# Designing a minibinder for an AbiEi family antitoxin domain

The binder covers a patch of helices and loops where leucines, valines and a tryptophan lie among charged and polar side chains. This surface belongs to a type IV toxin-antitoxin system AbiEi family antitoxin domain-containing protein from Paenarthrobacter. The binder has 78 residues and meets it with its first and third helices.

Target sequence: MDLTQFLRSRLGAARTADLKRAGFSERTLASALSNGVITRLQRGVYVTKGADPDVVTAFRANGRLTCISAARFYGLWVLREPETLHLSCGNGLPKPRVVDHACMTHPPHPYLPVAGVADVLMHALRCRPELESLVMVQSAVSQALLSPDYLTSKLPGPRNGRARTVVGLVLPRAD

Starting binder: MKRFRRMKSEVEDLMKEFEEKHDTKDAPRHARNFDRAYEKLEDSDDARRNRRRMEDFIREAINLIDFIQELLKRRKKR

In silico complex, binder last:
Amino acid sequence: MDLTQFLRSRLGAARTADLKRAGFSERTLASALSNGVITRLQRGVYVTKGADPDVVTAFRANGRLTCISAARFYGLWVLREPETLHLSCGNGLPKPRVVDHACMTHPPHPYLPVAGVADVLMHALRCRPELESLVMVQSAVSQALLSPDYLTSKLPGPRNGRARTVVGLVLPRAD
Amino acid sequence: MKRFRRMKSEVEDLMKEFEEKHDTKDAPRHARNFDRAYEKLEDSDDARRNRRRMEDFIREAINLIDFIQELLKRRKKR
Repeated sequence: MDLTQFLRSRLGAARTADLKRAGFSERTLASALSNGVITRLQRGVYVTKGADPDVVTAFRANGRLTCISAARFYGLWVLREPETLHLSCGNGLPKPRVVDHACMTHPPHPYLPVAGVADVLMHALRCRPELESLVMVQSAVSQALLSPDYLTSKLPGPRNGRARTVVGLVLPRAD
Repeated sequence: MKRFRRMKSEVEDLMKEFEEKHDTKDAPRHARNFDRAYEKLEDSDDARRNRRRMEDFIREAINLIDFIQELLKRRKKR
């Protein structure tokens, strides 16, 4: 797989460490830079033309896509396109045009700036209307990405009562 | 029942948005099945029948949403 094809699989952006792990040498990266095939978004991140704008924004914010904005990375159903981008940045600072979510409690996506699916669903259950969060959770359970019981176990306490109720509406997988 | 009434309204709004954006009539069968499942849930007065009717309502909502999503995929690939 050549560099351009590999970067396409990463939605047009990747960290240097991931590129080297995939077998691309510093010489290959330097040549692609000089030829204009890739550009440096920031230290340690390279992009191609046509890189996914949400992924680029997440890298620039030093955050990870989550909630409704991360649904497509896990094949989750999205009822409507969100008007704003949802990130988890972990610093609590207000950011215009971005909905910032709580810190991640699960391992993130290994190479994209995307939260892990459990955090994506927990953020959505707290943030989105109940039907939207229900169909996201239902689609995740139908794909065996996690179980409803696991998700419920990660939503303790009275503040998560609504979220646990929505998870309780998820239909079991057909056997 | 207040939660399920809200969900019914959200599904109906989604159907209206889809019909308006795509200038097409949705599948009447899915809409009828969804409406009937809600009516049965609304009429339920037994806790065990409520659980089954709640699951039927959720299932028909998901079936209708799945149908809408498949139509959106086909139009985007045009």

All structures here, and all verdicts on whether binding rises, falls or holds, are computed rather than measured. Each trial changes the best design so far, called the reference. Changes are always in the binder.

## Trial 1: F4Y and L14V

Binder Phe4 rests against target Leu169, and binder Leu14 against target Leu79 and Arg80. With F4Y and L14V, is the binder predicted to become less sticky?

Result: Yes, less sticky, so both changes are dropped. Tyr4 still meets Leu169, while the shorter Val14 keeps Leu79 but loses Arg80. The shorter reach or the added hydroxyl could be responsible.

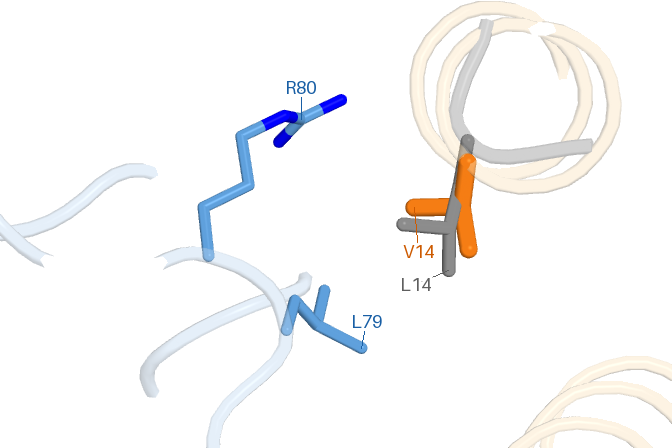
L14V beside target Leu79 and Arg80, with the old side chain gray, the new one orange and target residues blue. Throughout, dashed lines are the polar contacts of just the one model drawn; a bond that most other predictions lack is treated as absent in the text.

## Trial 2: Q69L

Binder Gln69, in the third helix, hydrogen-bonds to the backbone of target Val78. Does predicted binding get worse or better with Q69L?

Result: Better, and this becomes the reference. Leu69 gives up the hydrogen bond and lies against target Trp77. Covering that aromatic ring with a nonpolar side chain probably outweighs both the lost bond and the loss of packing by binder Leu14 and Glu17 on target Arg80.

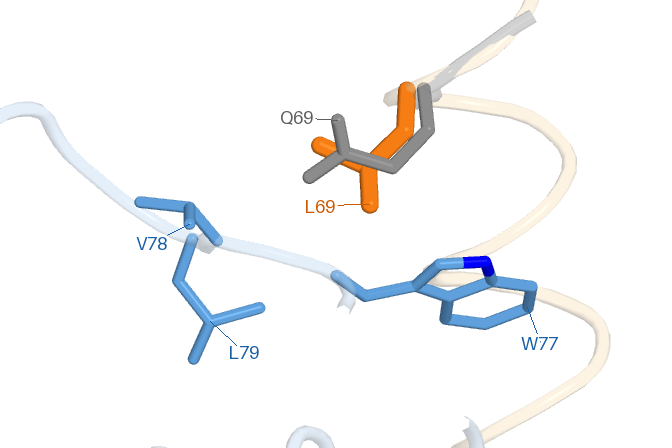
Q69L with target Trp77, Val78 and Leu79.

## Trial 3: L69F

Binder Leu69 now sits on target Trp77. Does L69F hurt modelled binding?

Result: Yes, it hurts, and leucine stays. Phe69 touches target Leu79 as well as Trp77, so the contacts do not explain the decline. A large, rigid ring may simply fit less comfortably.

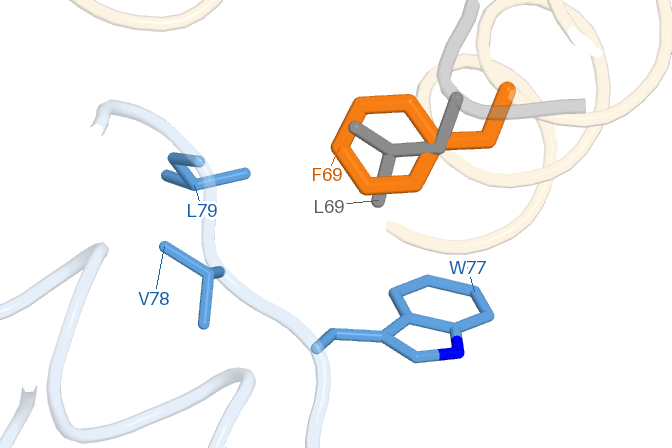
L69F with target Trp77, Val78 and Leu79.

## Trial 4: D66I and L69M

Binder Asp66 and Leu69 both lean on target Trp77. Which way does predicted affinity move with D66I and L69M?

Result: Sharply downward; neither is kept. Both new residues still touch Trp77, and binder Ile65 gains target Val135. However, binder Met7, Met54 and Glu55 lose their packing on target Glu130, Leu169 and Leu171, respectively. The pair may shift how the whole binder sits.

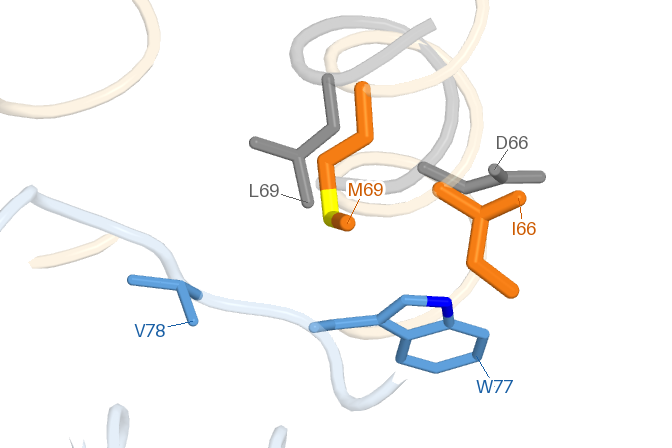
L69M and D66I with target Trp77 and Val78.

## Trial 5: I62T and L69V

Binder Ile62 lies against target Trp77 and Gln138, and binder Leu69 shares that tryptophan. Would I62T with L69V be expected to mature affinity?

Result: No, predicted affinity erodes severely, and the reference stands. The variant cannot be placed on the target with confidence. Both side chains shrink and one turns polar, which plausibly leaves Trp77 poorly covered.

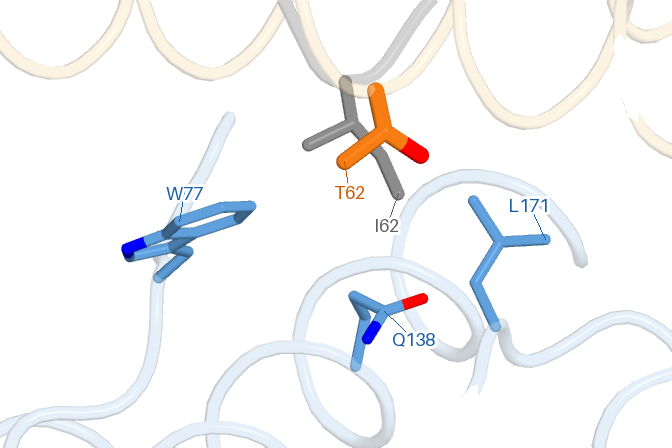
I62T with target Trp77, Gln138 and Leu171.

## Trial 6: M7I

Binder Met7, in the first helix, contacts target Glu130, Leu134 and Leu169. Does M7I make the modelled binder less sticky?

Result: No, about equally sticky, and Met7 stays. Ile7 only grazes target Leu131 and Leu169, while binder Met54 loses Leu169 and binder Ile58 loses Leu134. The thinner packing does not account for the even outcome, though the position does remain nonpolar.

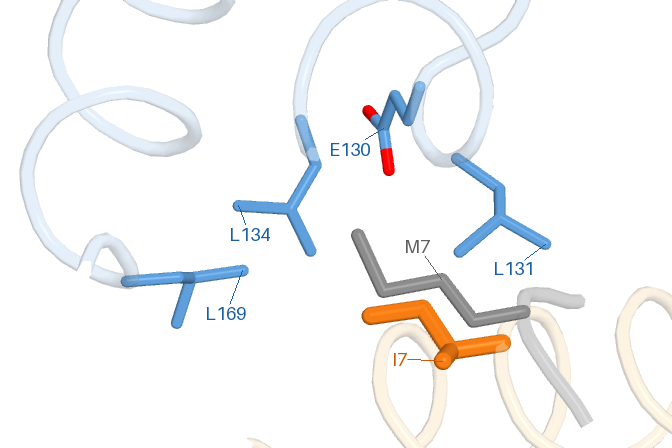
M7I with target Glu130, Leu131, Leu134 and Leu169.

## Trial 7: E17K, E55K and D66F

Binder Glu17 forms a salt bridge with target Arg80, binder Glu55 touches target Leu171, and binder Asp66 meets target Trp77. Is binding predicted to get worse or better with E17K, E55K and D66F?

Result: Worse, so all are discarded. Lys17 has no lasting contact, Lys55 just brushes Leu171, and Phe66 stays on Trp77. Binder Met7, Val11 and Met54 also lose packing, although Ile65 gains some. Replacing the acid that pairs with Arg80 by a positive residue is a plausible cost, but it is not tested alone.

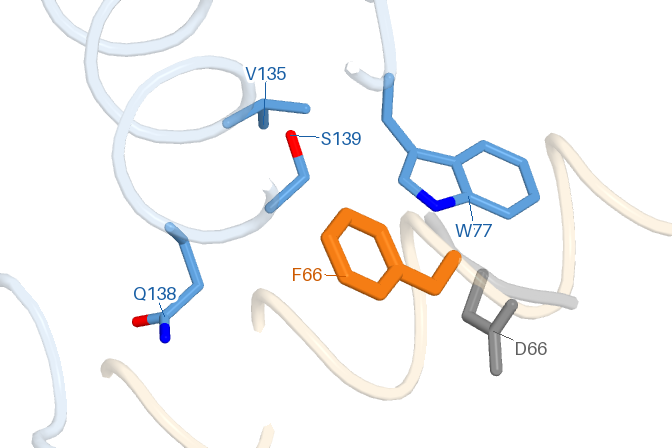
D66F with target Trp77, Val135, Gln138 and Ser139.

## Trial 8: R3I, M7L and D13E

Binder Arg3 touches target Thr165 and forms a salt bridge with target Glu130. Binder Met7 meets target Glu130, Leu134 and Leu169, while binder Asp13 skims target Arg80. Do R3I, M7L and D13E hurt predicted binding?

Result: No, they help, and all enter the reference. Ile3 loses the salt bridge but rests on Glu130, Thr165 and Leu169. Leu7 contacts Glu130, Leu131 and Leu134, and Glu13 still only skims Arg80. Better nonpolar coverage of the target's leucines is a likely reason, though no single change can take the credit.

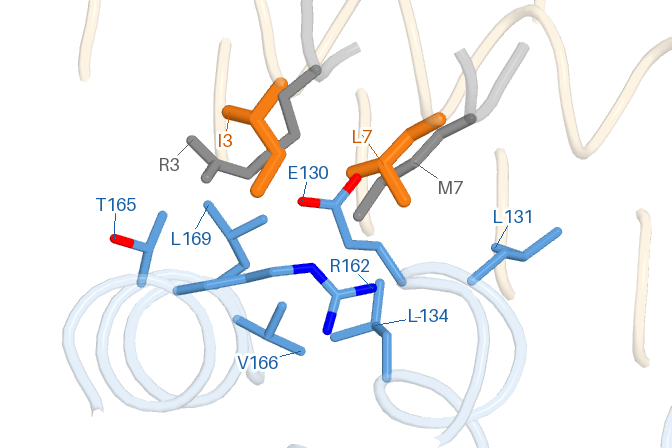
M7L and R3I with target Glu130, Leu131, Leu134, Thr165 and Leu169 among their neighbors.

## Trial 9: I62M

Binder Ile62 sits against target Trp77 and Gln138. Where does computed affinity go with I62M?

Result: It stays about level, and Ile62 remains. Met62 keeps both partners and extends to target Leu134 and Val135, while binder Ile65 also gains Val135. The extra reach may be offset by the cost of holding a flexible side chain still.

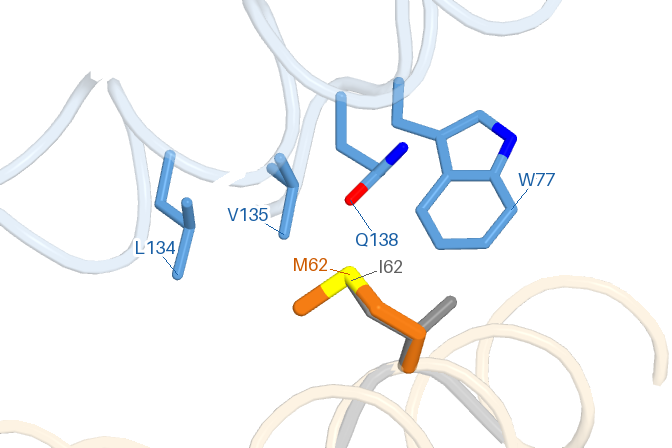
I62M with target Trp77, Leu134, Val135 and Gln138.

## Trial 10: I3F, R6K and I58E

Binder Ile3 touches target Glu130, Thr165 and Leu169, and binder Arg6 pairs with the charge of Glu130. Binder Ile58 lies on target Leu169 and Leu171. Are I3F, R6K and I58E predicted to mature affinity?

Result: No, they erode it greatly and are dropped. No reliable bound arrangement emerges. A charged glutamate against leucines is a natural suspect, since burying a charge is costly, but the bulkier Phe3 or an altered salt bridge could contribute.

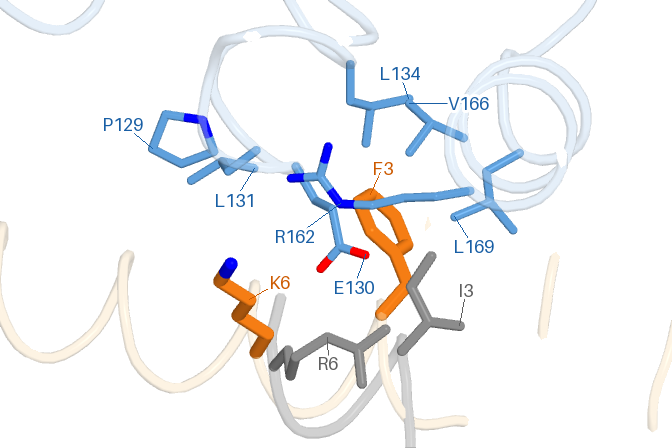
I3F and R6K, laid onto the reference's pose, near target Glu130, Leu134, Arg162 and Leu169.

## Trial 11: F4H and L72R

Binder Phe4 contacts target Leu169, while binder Leu72 has no stable partner on the target. With F4H and L72R, is the binder expected to become less sticky?

Result: No, stickier in the prediction, and both changes are carried forward. His4 makes no lasting contact, but Arg72 hydrogen-bonds to the backbone of target Leu79. Binder Glu10 gains a hydrogen bond to the backbone of target Glu130, and binder Glu17 packs against target Arg80 again. These additions may outweigh the new proximity of binder Arg6 to the like-charged target Arg162, though the two changes cannot be judged separately.

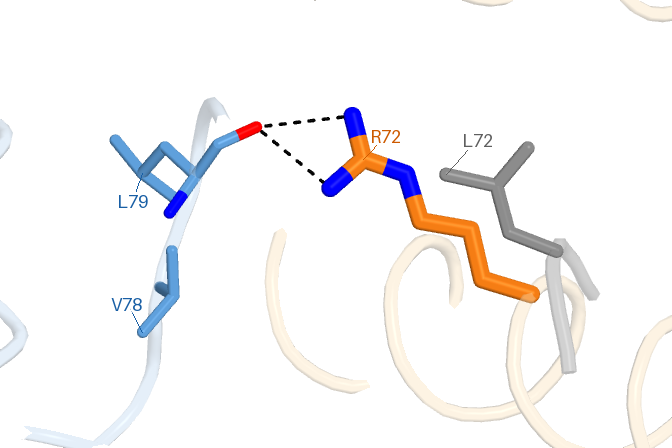
L72R with target Val78 and Leu79.

## Trial 12: D45K

Binder Asp45 sits in a loop with no regular contact with the target. Does modelled binding get worse or better with D45K?

Result: Most likely neither, and Asp45 stays. Lys45 also makes no lasting contact, so the reversed charge is probably too remote to matter.

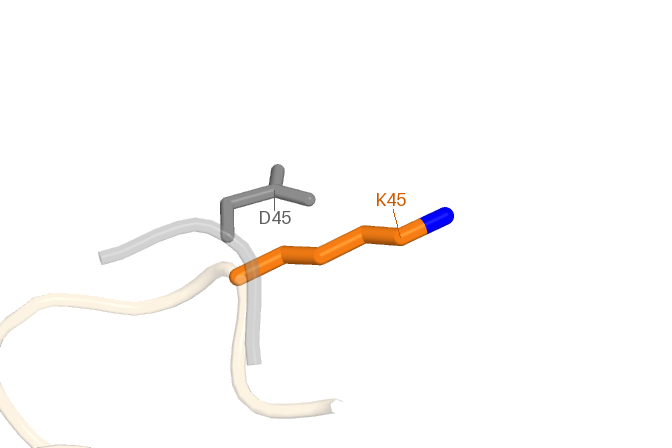
D45K, with no target residue close enough to be drawn.

## Trial 13: E10A, L14V and D66E

Binder Glu10 hydrogen-bonds to the backbone of target Glu130 and Leu131 and packs on the latter, while lying near Glu130's negative charge. Binder Leu14 touches target Leu79, and binder Asp66 touches target Trp77. Do E10A, L14V and D66E hurt predicted binding?

Result: No, it is essentially unchanged, and the reference is retained. Ala10 keeps only the packing on Leu131, Val14 makes glancing contacts, and Glu66 stays on Trp77. Relief from charge repulsion at position 10 may balance the lost hydrogen bonds.

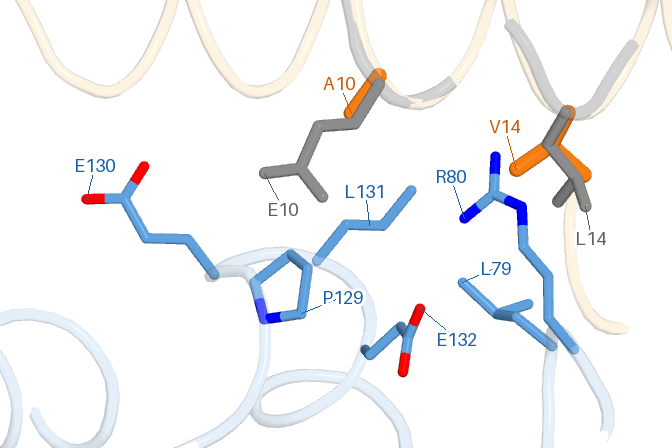
E10A and L14V with target Leu79, Arg80, Glu130 and Leu131 among their neighbors.

## Trial 14: L7K

Binder Leu7 nestles against target Glu130, Leu131 and Leu134. In which direction does L7K move predicted affinity?

Result: Steeply downward, so Leu7 stays. The modelled complex no longer has a dependable arrangement. Although Glu130 offers an opposite charge, the neighboring leucines probably demand a nonpolar partner, as methionine, isoleucine and leucine all are.

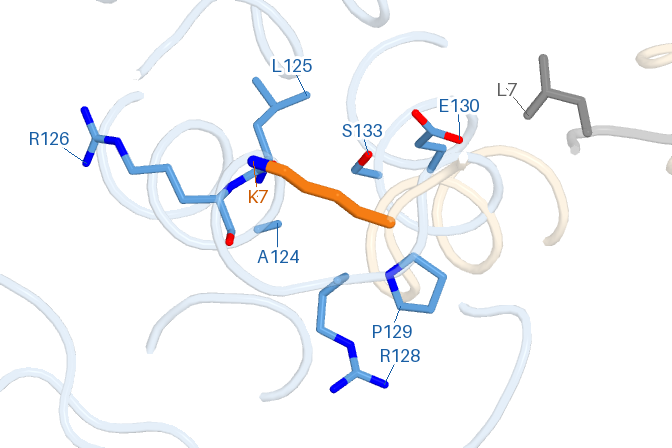
L7K, laid onto the reference's pose, near target Arg128, Pro129, Glu130 and Ser133.

## Trial 15: K40R, I58L and R74E

Binder Ile58 rests on target Leu169 and Leu171, while binder Lys40 and Arg74 have no consistent target contact. Would K40R, I58L and R74E be expected to mature affinity?

Result: No, predicted affinity stays roughly flat, and none is adopted. Arg40 and Glu74 remain uninvolved. Leu58 keeps both leucine contacts, although binder Arg59 loses Leu171. A similarly sized nonpolar residue apparently serves at position 58.

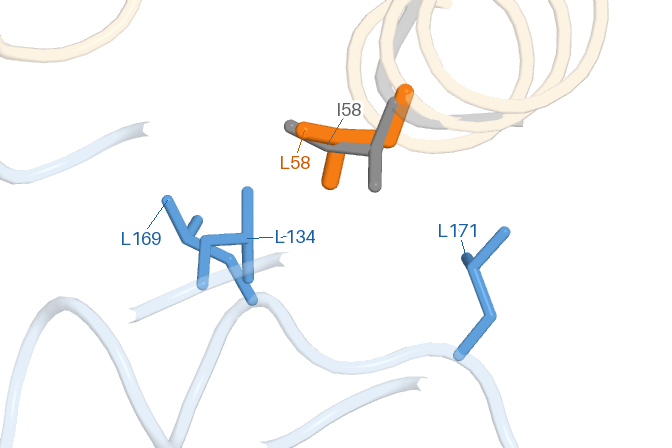
I58L with target Leu134, Leu169 and Leu171.

## Trial 16: V11L, I58L and D66Q

Binder Val11 contacts target Leu131, binder Ile58 meets target Leu169 and Leu171, and binder Asp66 lies on target Trp77. With V11L, I58L and D66Q, is the binder predicted to become less sticky?

Result: Yes, less sticky, and the reference holds. The new residues keep those partners, but binder Glu17, Arg59 and Ile65 lose packing on target Arg80, Leu171 and Trp77, respectively. Since I58L is tolerated in trial 15, the larger Leu11 or the uncharged Gln66 seems the likelier cause.

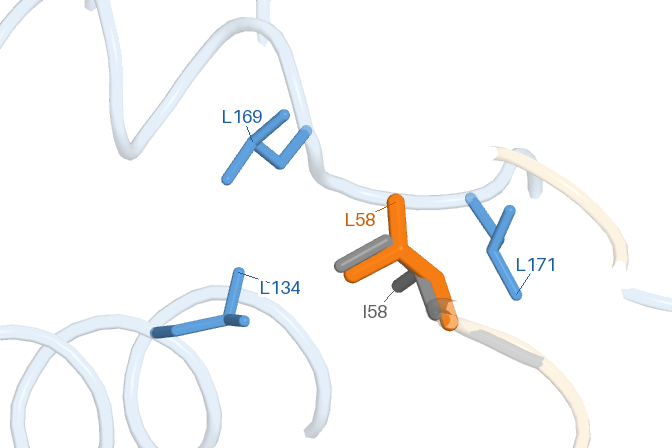
I58L in this variant, with target Leu134, Leu169 and Leu171.

## What this target wants from a binder

The best design comes from trial 11 and carries R3I, F4H, M7L, D13E, Q69L and L72R. It is predicted to bind far better than the starting design, with a confidently modelled interface.

Final binder: MKIHRRLKSEVEELMKEFEEKHDTKDAPRHARNFDRAYEKLEDSDDARRNRRRMEDFIREAINLIDFILELRKRRKKR

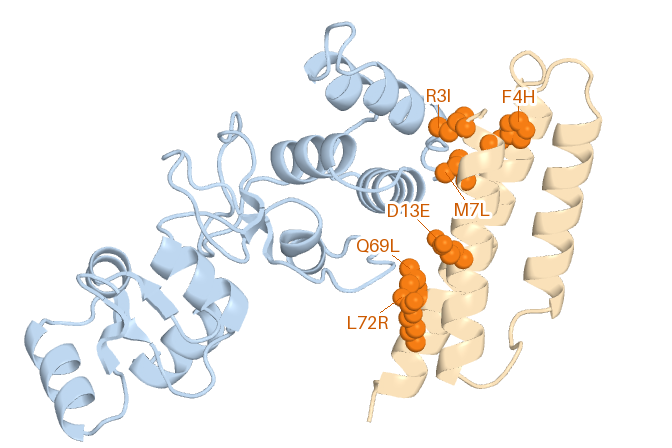
The whole final complex, with the target pale blue, the binder pale orange and side chains that differ from the start as orange spheres.

The predictions favor medium-sized nonpolar side chains at the center of the interface. On the binder's first helix, Ile3, Leu7 and Val11 together cover target Leu131, Leu134 and Leu169, and Leu14 meets target Leu79. On its third helix, Met54 and Ile58 lie along target Leu169 and Leu171, while Ile62, Ile65 and Leu69 gather around target Trp77. Leucine at position 69 is the one gain traced to a single change. Methionine appears acceptable at 62, and leucine at 58.

Around this core, the favored design pairs binder Arg6 with target Glu130 and binder Glu17 with target Arg80, and binder Arg72 reaches the backbone of target Leu79. Variants that lose the acid at binder position 66 all fare worse, though each carries other changes.

The predictions argue against lysine at binder position 7 and phenylalanine at 69. Less certainly, they discourage a charge at 58 and shrinking 62 and 69 together. Extra contacts alone do not ensure better predicted binding, and the charge reversal away from the interface brings no gain.